The target is translation initiation factor IF-3 from the Patescibacteria group: MKKYYNLNNRIHAPKLRVIDDGGKNLGVLKTSEALILAQEKELDLVEITDKIDPPVAKIMDFGQFLYEHKKSQQKAKIKAKKSETKGIRLSLRISKHDKDIRINQTKKFLDQGNKVKIEMKLMGRERQHFDLAKEIVNEFVDNLGENAIIEQPLIKQGGRLSVMVRKK

The starting binder is a nanobody: QVQLVESGGALVQPGGSLRLSCAASGFISSDARMRWYRQAPGKEREWVAGMSLADGSTSYEDSVKGRFTISRDDARNTVYLQMNSLKPEDTAVYYCNVNFYENYWGQGTQVTVSS

In silico complex, binder last:
């Protein structure tokens, strides 16, 4: 979640993809038009993300949003403090059989309340196959089933790929 | 709040093709992974395909590789599953899923492959 939000007149983008207070996608609007819609409903226009173009904004009661979000985030933070992180290593040439074994092992760790860091270290010439490595890690995560939630997205640090998952 | 609506499911003959759509309403993080799952009668829901929204990287379950293709509209609110060379064992309810810090599911669309 973003640490800081741009609200109302602090939104600098000229256009926004706007979600109304009922969750309806209103499409791309000029920021001035979106502000009027929020004002008419006595609500706030909140820029949710700037990661896509145009940025996404939502019409909502920002005070209520902050209260509910802080409450939800505090529950997740308390739960995370009580869990351990287990490691699962993959290799570029992992067999289907070994992959299935590690998938089952990961599911067991998740069922026990642990977070799981799934990683692959590429060595030497393997670093030329970064796209294949990403595919293998992503496939592994997707095969963990519906109860595995991506908490930290797949990242590359040097020759190492990693992703963090937790149980739902 | 994210809402997902699948469409495009139909009855088709073996060897046929279908294109499923997943329309999303609401905010979806660019760090999210969009996925397709399916559930055949009497079986557990199983993963079919996935796509990372950040860079478009995809992955597929072994039995559908080469036959199914996941793709995304440039608007980033619709994900597709192109299903070619359909087999009776592909018969299932197909579900769209968004995964990152939260998990959202659609209601599903029925695909039936039968002669």

Residues are numbered sequentially along each chain, not by an antibody scheme. The site spans a target helix carrying N138, E139 and D142, a loop through G145 and E146, and a strand from A148 to E151, with P153 just beyond. The nanobody's CDR1 and CDR2 mainly face the helix, CDR3 lies along the strand, and framework residues reach the helix and loop. All structures and binding effects here are computed, and none is measured.

What happens when the mutation G50N adds a side chain in CDR2? Computed binding goes down sharply. G50 only grazes the target's D142, and with asparagine the nanobody has no reliable placement. There may be too little room beside the helix.

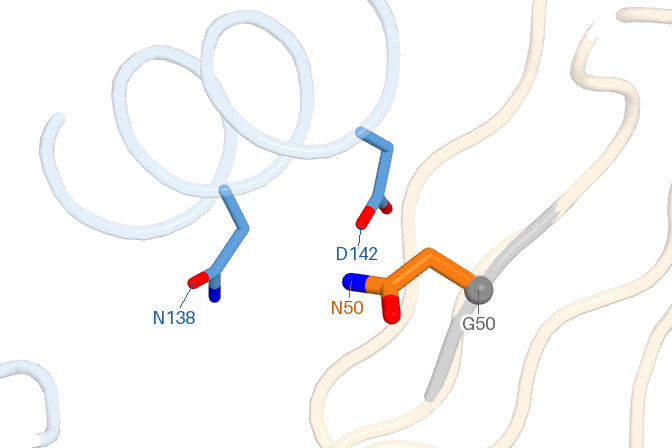
G50N is overlaid on the earlier pose, with the old residue gray, the new one orange, and target residues N138 and D142 blue. Dashes in these pictures mark polar contacts in a single prediction; the text follows the consensus of the predictions, so the two can differ.

Can lysine stand in for arginine in CDR1, as R33K? Predicted binding is far weaker. R33 forms a salt bridge with the target's D142 and lies against N138 and I150, whereas the variant yields no dependable complex. Positive charge alone seems insufficient.

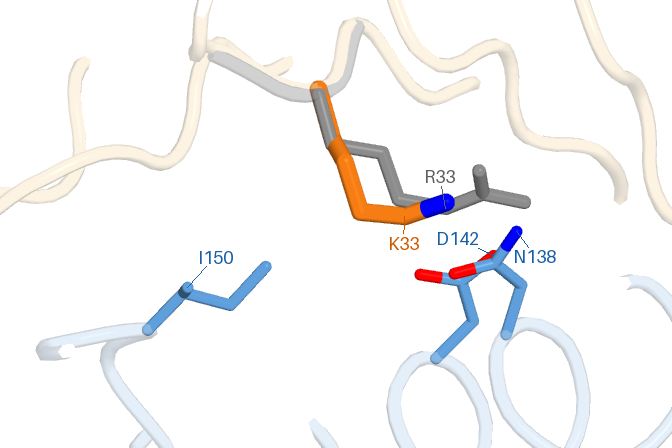
R33K is overlaid on the earlier pose beside target N138, D142 and I150.

What about R35T, at the nearby CDR1 arginine? Computed binding stays about level. Threonine still touches the target's D142 but gives up the salt bridge. The binder shifts, and its S57 and S59 lose their contacts with the helix. These losses cost surprisingly little, but the starting design remains the current lead.

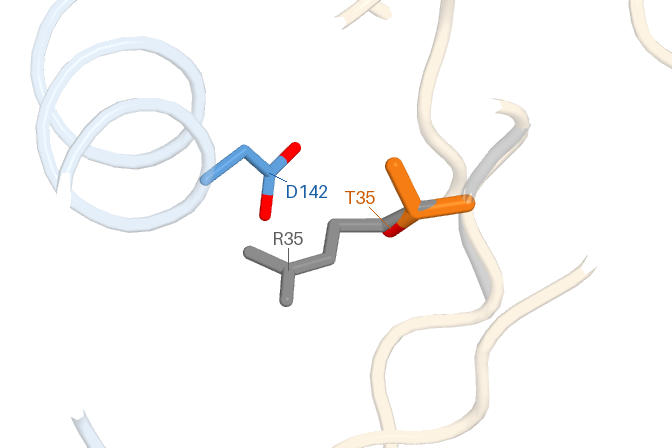
R35T appears beside target D142, with the old binder laid onto the new pose.

How does CDR3 respond to N99G? Predicted binding is much weaker. N99 hydrogen-bonds to the target backbone at A148 and I150 and rests against I150. Glycine has no side chain to do this, which may be why the variant finds no convincing position.

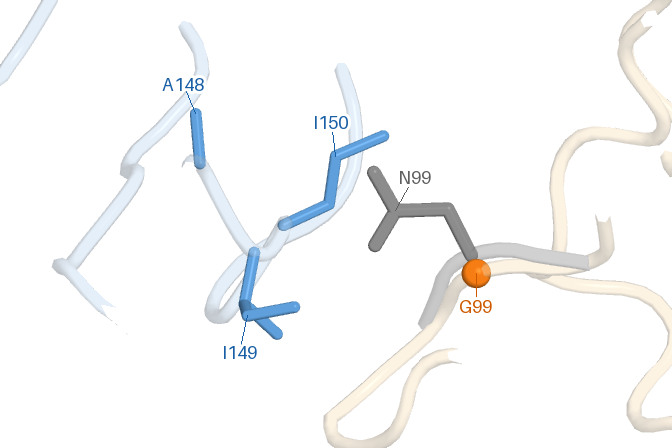
N99G is overlaid on the earlier pose beside target A148, I149 and I150.

What does a neutral amide do in CDR1, with R33N? Computed binding drops steeply, and the binding mode becomes uncertain. Asparagine cannot form arginine's salt bridge to the target's D142 and is probably too short to span N138 and I150.

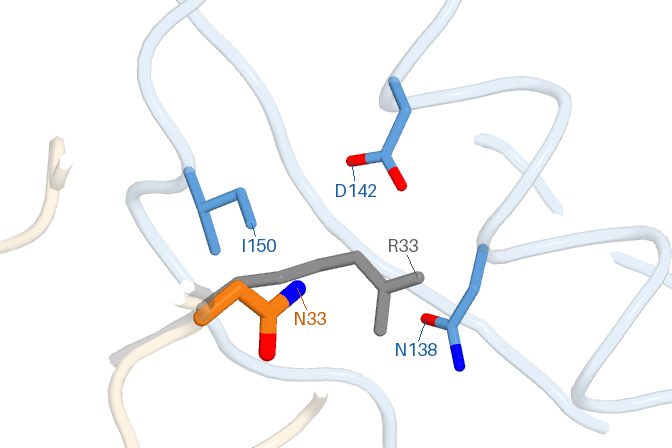
R33N is shown on the earlier pose with target N138, D142 and I150.

Suppose the other CDR1 arginine becomes hydrophobic, through R35L? Predicted binding is stronger, and this becomes the current lead. Leucine loses the salt bridge but stays against the target's D142. As the binder shifts, its framework Y37 gains hydrogen bonds to the target backbone at G145 and E146 and settles against E146. Threonine also removes the charge, without benefit, so leucine's shape and nonpolar surface probably help produce the new fit.

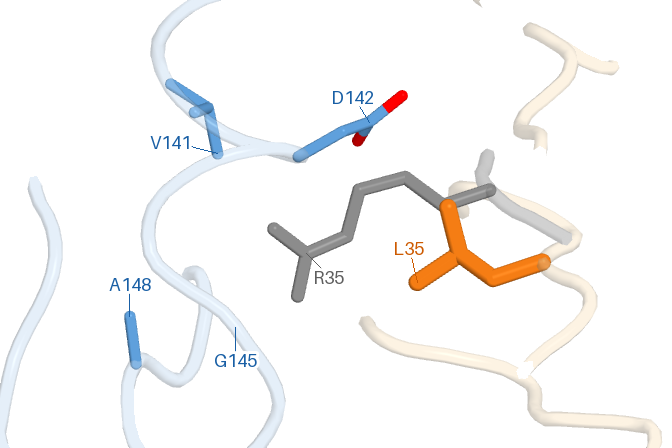
R35L is shown among target V141, D142, G145 and A148.

With L35 carried forward, what does G50D do in CDR2? Computed binding goes far down, leaving no trustworthy pose. Aspartate would bring negative charge near the target's D142, which glycine only brushes. Since neutral asparagine also fails, crowding is the likelier shared cause.

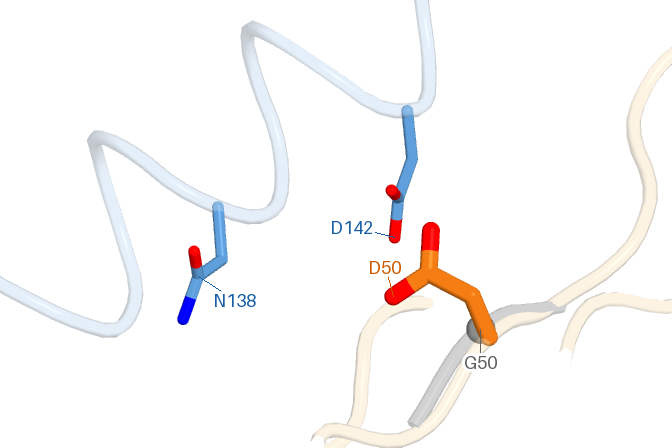
G50D is overlaid on the earlier pose near target N138 and D142.

How does a longer, nonpolar side chain fare in CDR3, with N99M? Predicted binding is far weaker, and the complex cannot be placed reliably. Methionine cannot reproduce asparagine's hydrogen bonds to the target's A148 and I150 backbone, suggesting that filling the space is not enough.

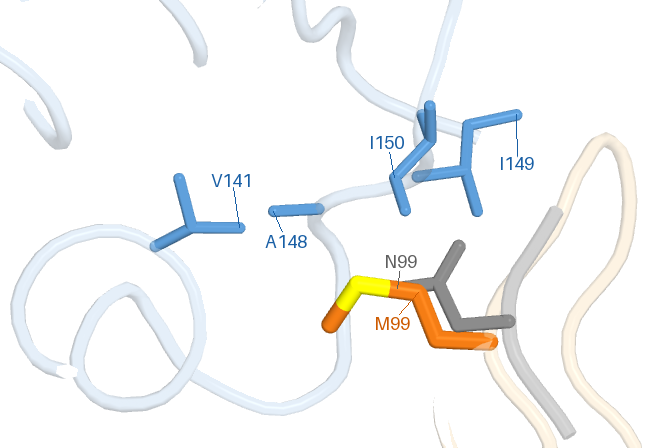
N99M is shown with target V141, A148, I149 and I150.

What follows when Y101K trades a CDR3 ring for a flexible, charged chain? Computed binding goes up, and K101 joins L35 in the current lead. The residue's backbone keeps its hydrogen bonds to the target's I150 and R166. In a shifted pose, tyrosine's packing against target E151 gives way to a hydrogen bond from lysine to that residue's backbone. Positive charge may also suit this acidic neighbor.

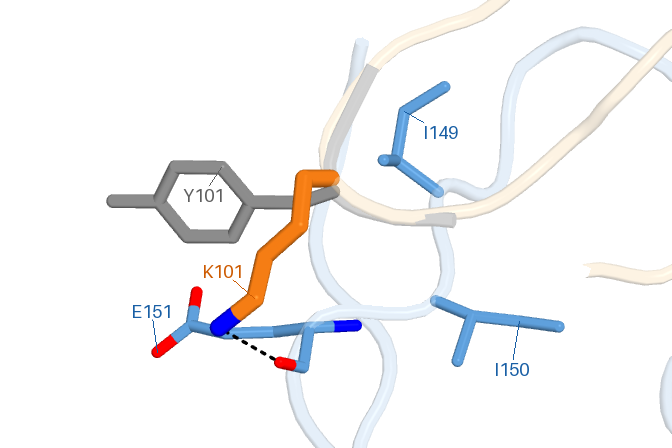
Y101K is shown beside target I149, I150 and E151.

Does a larger ring next door, F100W, make a difference? Predicted binding is essentially unchanged, so F100 stays. Phenylalanine lies against the target's I150 and P153, and tryptophan also reaches E151 and Q152 as the binder moves. The wider contact brings no evident gain.

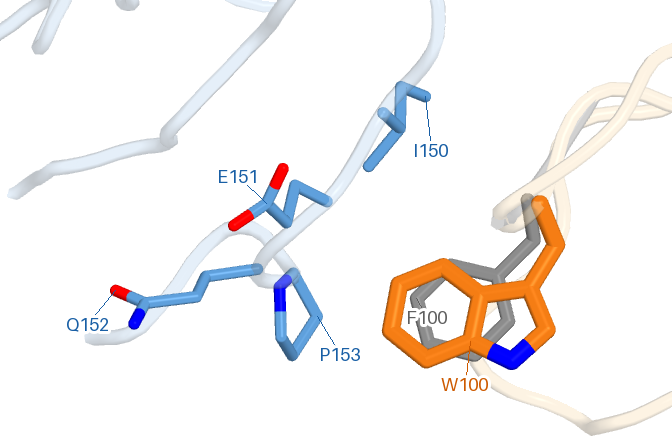
F100W is shown against target I150, E151, Q152 and P153.

What does N99M do now that the binder carries K101? Computed binding again goes down heavily, with no credible pose. The current lead still uses N99 to bond to the target's A148 and I150 backbone, and the nearby lysine apparently cannot compensate.

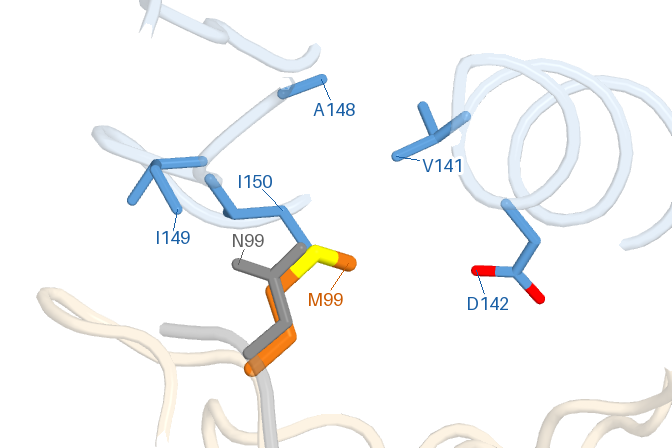
N99M is overlaid on the earlier pose among target V141, D142, A148, I149 and I150.

And an aromatic side chain farther along CDR3, N103W? Predicted binding is much weaker. Tryptophan touches the target's E146 and I149 but loses asparagine's hydrogen bond to the E146 backbone. The binder moves, and its K101 loses the bond to target E151 as well. Packing seems a poor substitute for these polar links.

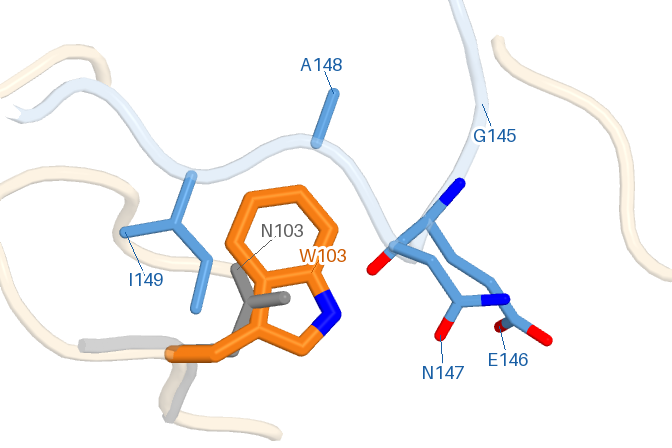
N103W is shown along the target from G145 to I149.

What comes of an acid at the interface's edge in CDR2, S52D? Computed binding falls sharply, and no clear pose emerges. S52 only skims the target's N138, so its contacts do not explain the size of the loss. Added bulk or a poorly solvated charge could be responsible.

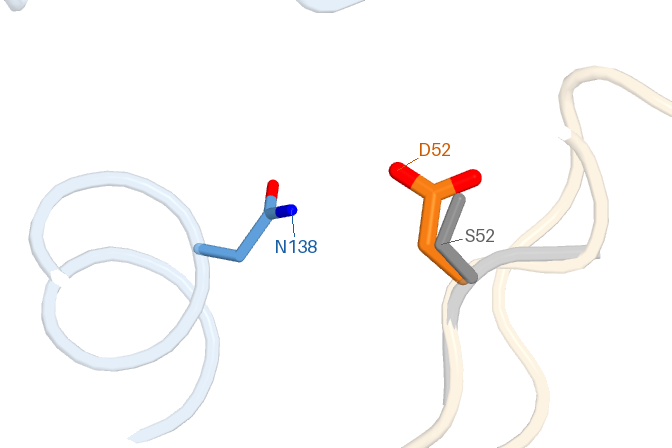
S52D is overlaid on the earlier pose beside target N138.

How does a branched hydrophobic residue serve in CDR1, as R33I? Predicted binding is far weaker in this trial, with no settled placement. Isoleucine could in principle pack against the target's I150, but offers no partner for D142. Together with lysine and asparagine, it suggests that arginine's reach and guanidinium group both matter.

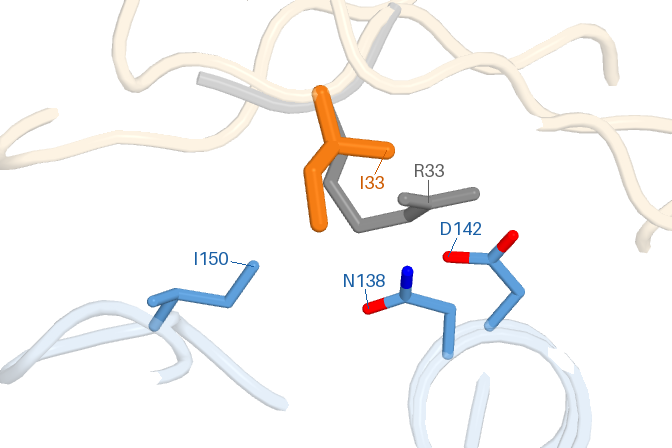
R33I is shown on the earlier pose with target N138, D142 and I150.

What does adding a hydroxyl to the CDR3 ring, F100Y, change? Computed binding holds about steady, and the current lead is kept. Either ring rests on the target's I150 and P153, and the hydroxyl gains no apparent partner.

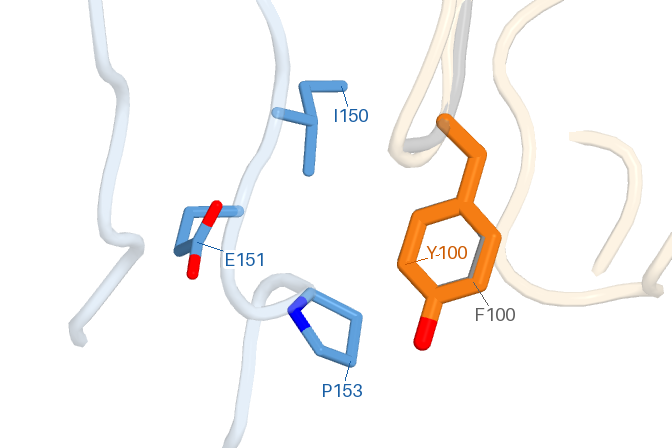
F100Y is shown near target I150, E151 and P153.

What if E102D shortens the acid in CDR3? Predicted binding is about the same, so E102 remains. Both side chains make only glancing contact with the target's I149, which probably leaves little to gain or lose.

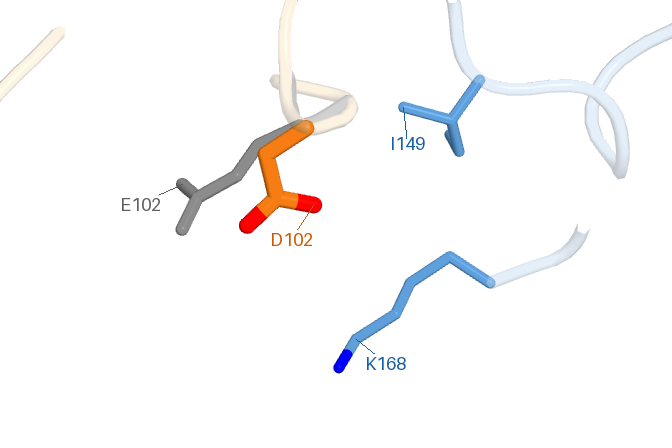
E102D is shown with target I149 and K168.

The best design carries R35L and Y101K, and its predicted binding is far stronger than the starting nanobody's, with a confidently modelled interface: QVQLVESGGALVQPGGSLRLSCAASGFISSDARMLWYRQAPGKEREWVAGMSLADGSTSYEDSVKGRFTISRDDARNTVYLQMNSLKPEDTAVYYCNVNFKENYWGQGTQVTVSS

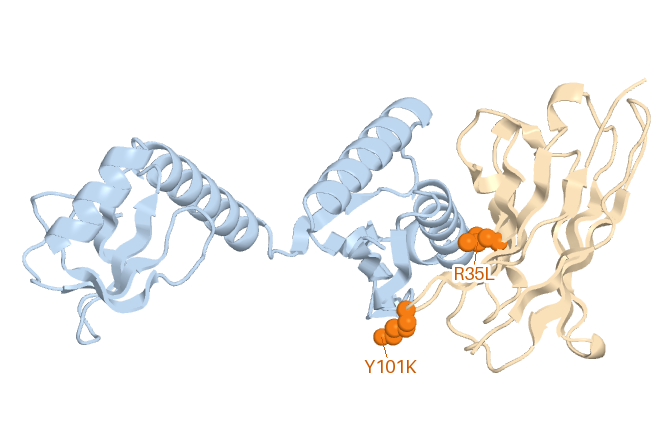
The final complex shows the target in pale blue and the binder in pale orange, with the side chains from R35L and Y101K as orange spheres.

So what does this target want from a binder? At the helix, the predictions favor arginine at binder position 33, pairing with target D142 while reaching N138 and I150. They favor leucine at binder position 35, in a pose that lets the binder's Y37 bond to the target loop. The binder's R45, D62 and K65 form salt bridges to target E146, K96 and E139 respectively, and its W47 and W105 add packing, though no trial tests these positions.

Along the strand and adjoining loop, the predictions favor hydrogen bonds to the target backbone, supplied by the binder's N99, K101 and N103. Binder position 100 accepts phenylalanine, tyrosine or tryptophan, and position 102 takes either acid. The binder changes to avoid are replacing R33, stripping the amides from N99 or N103, enlarging G50, and putting aspartate at position 52, since each makes predicted binding much weaker.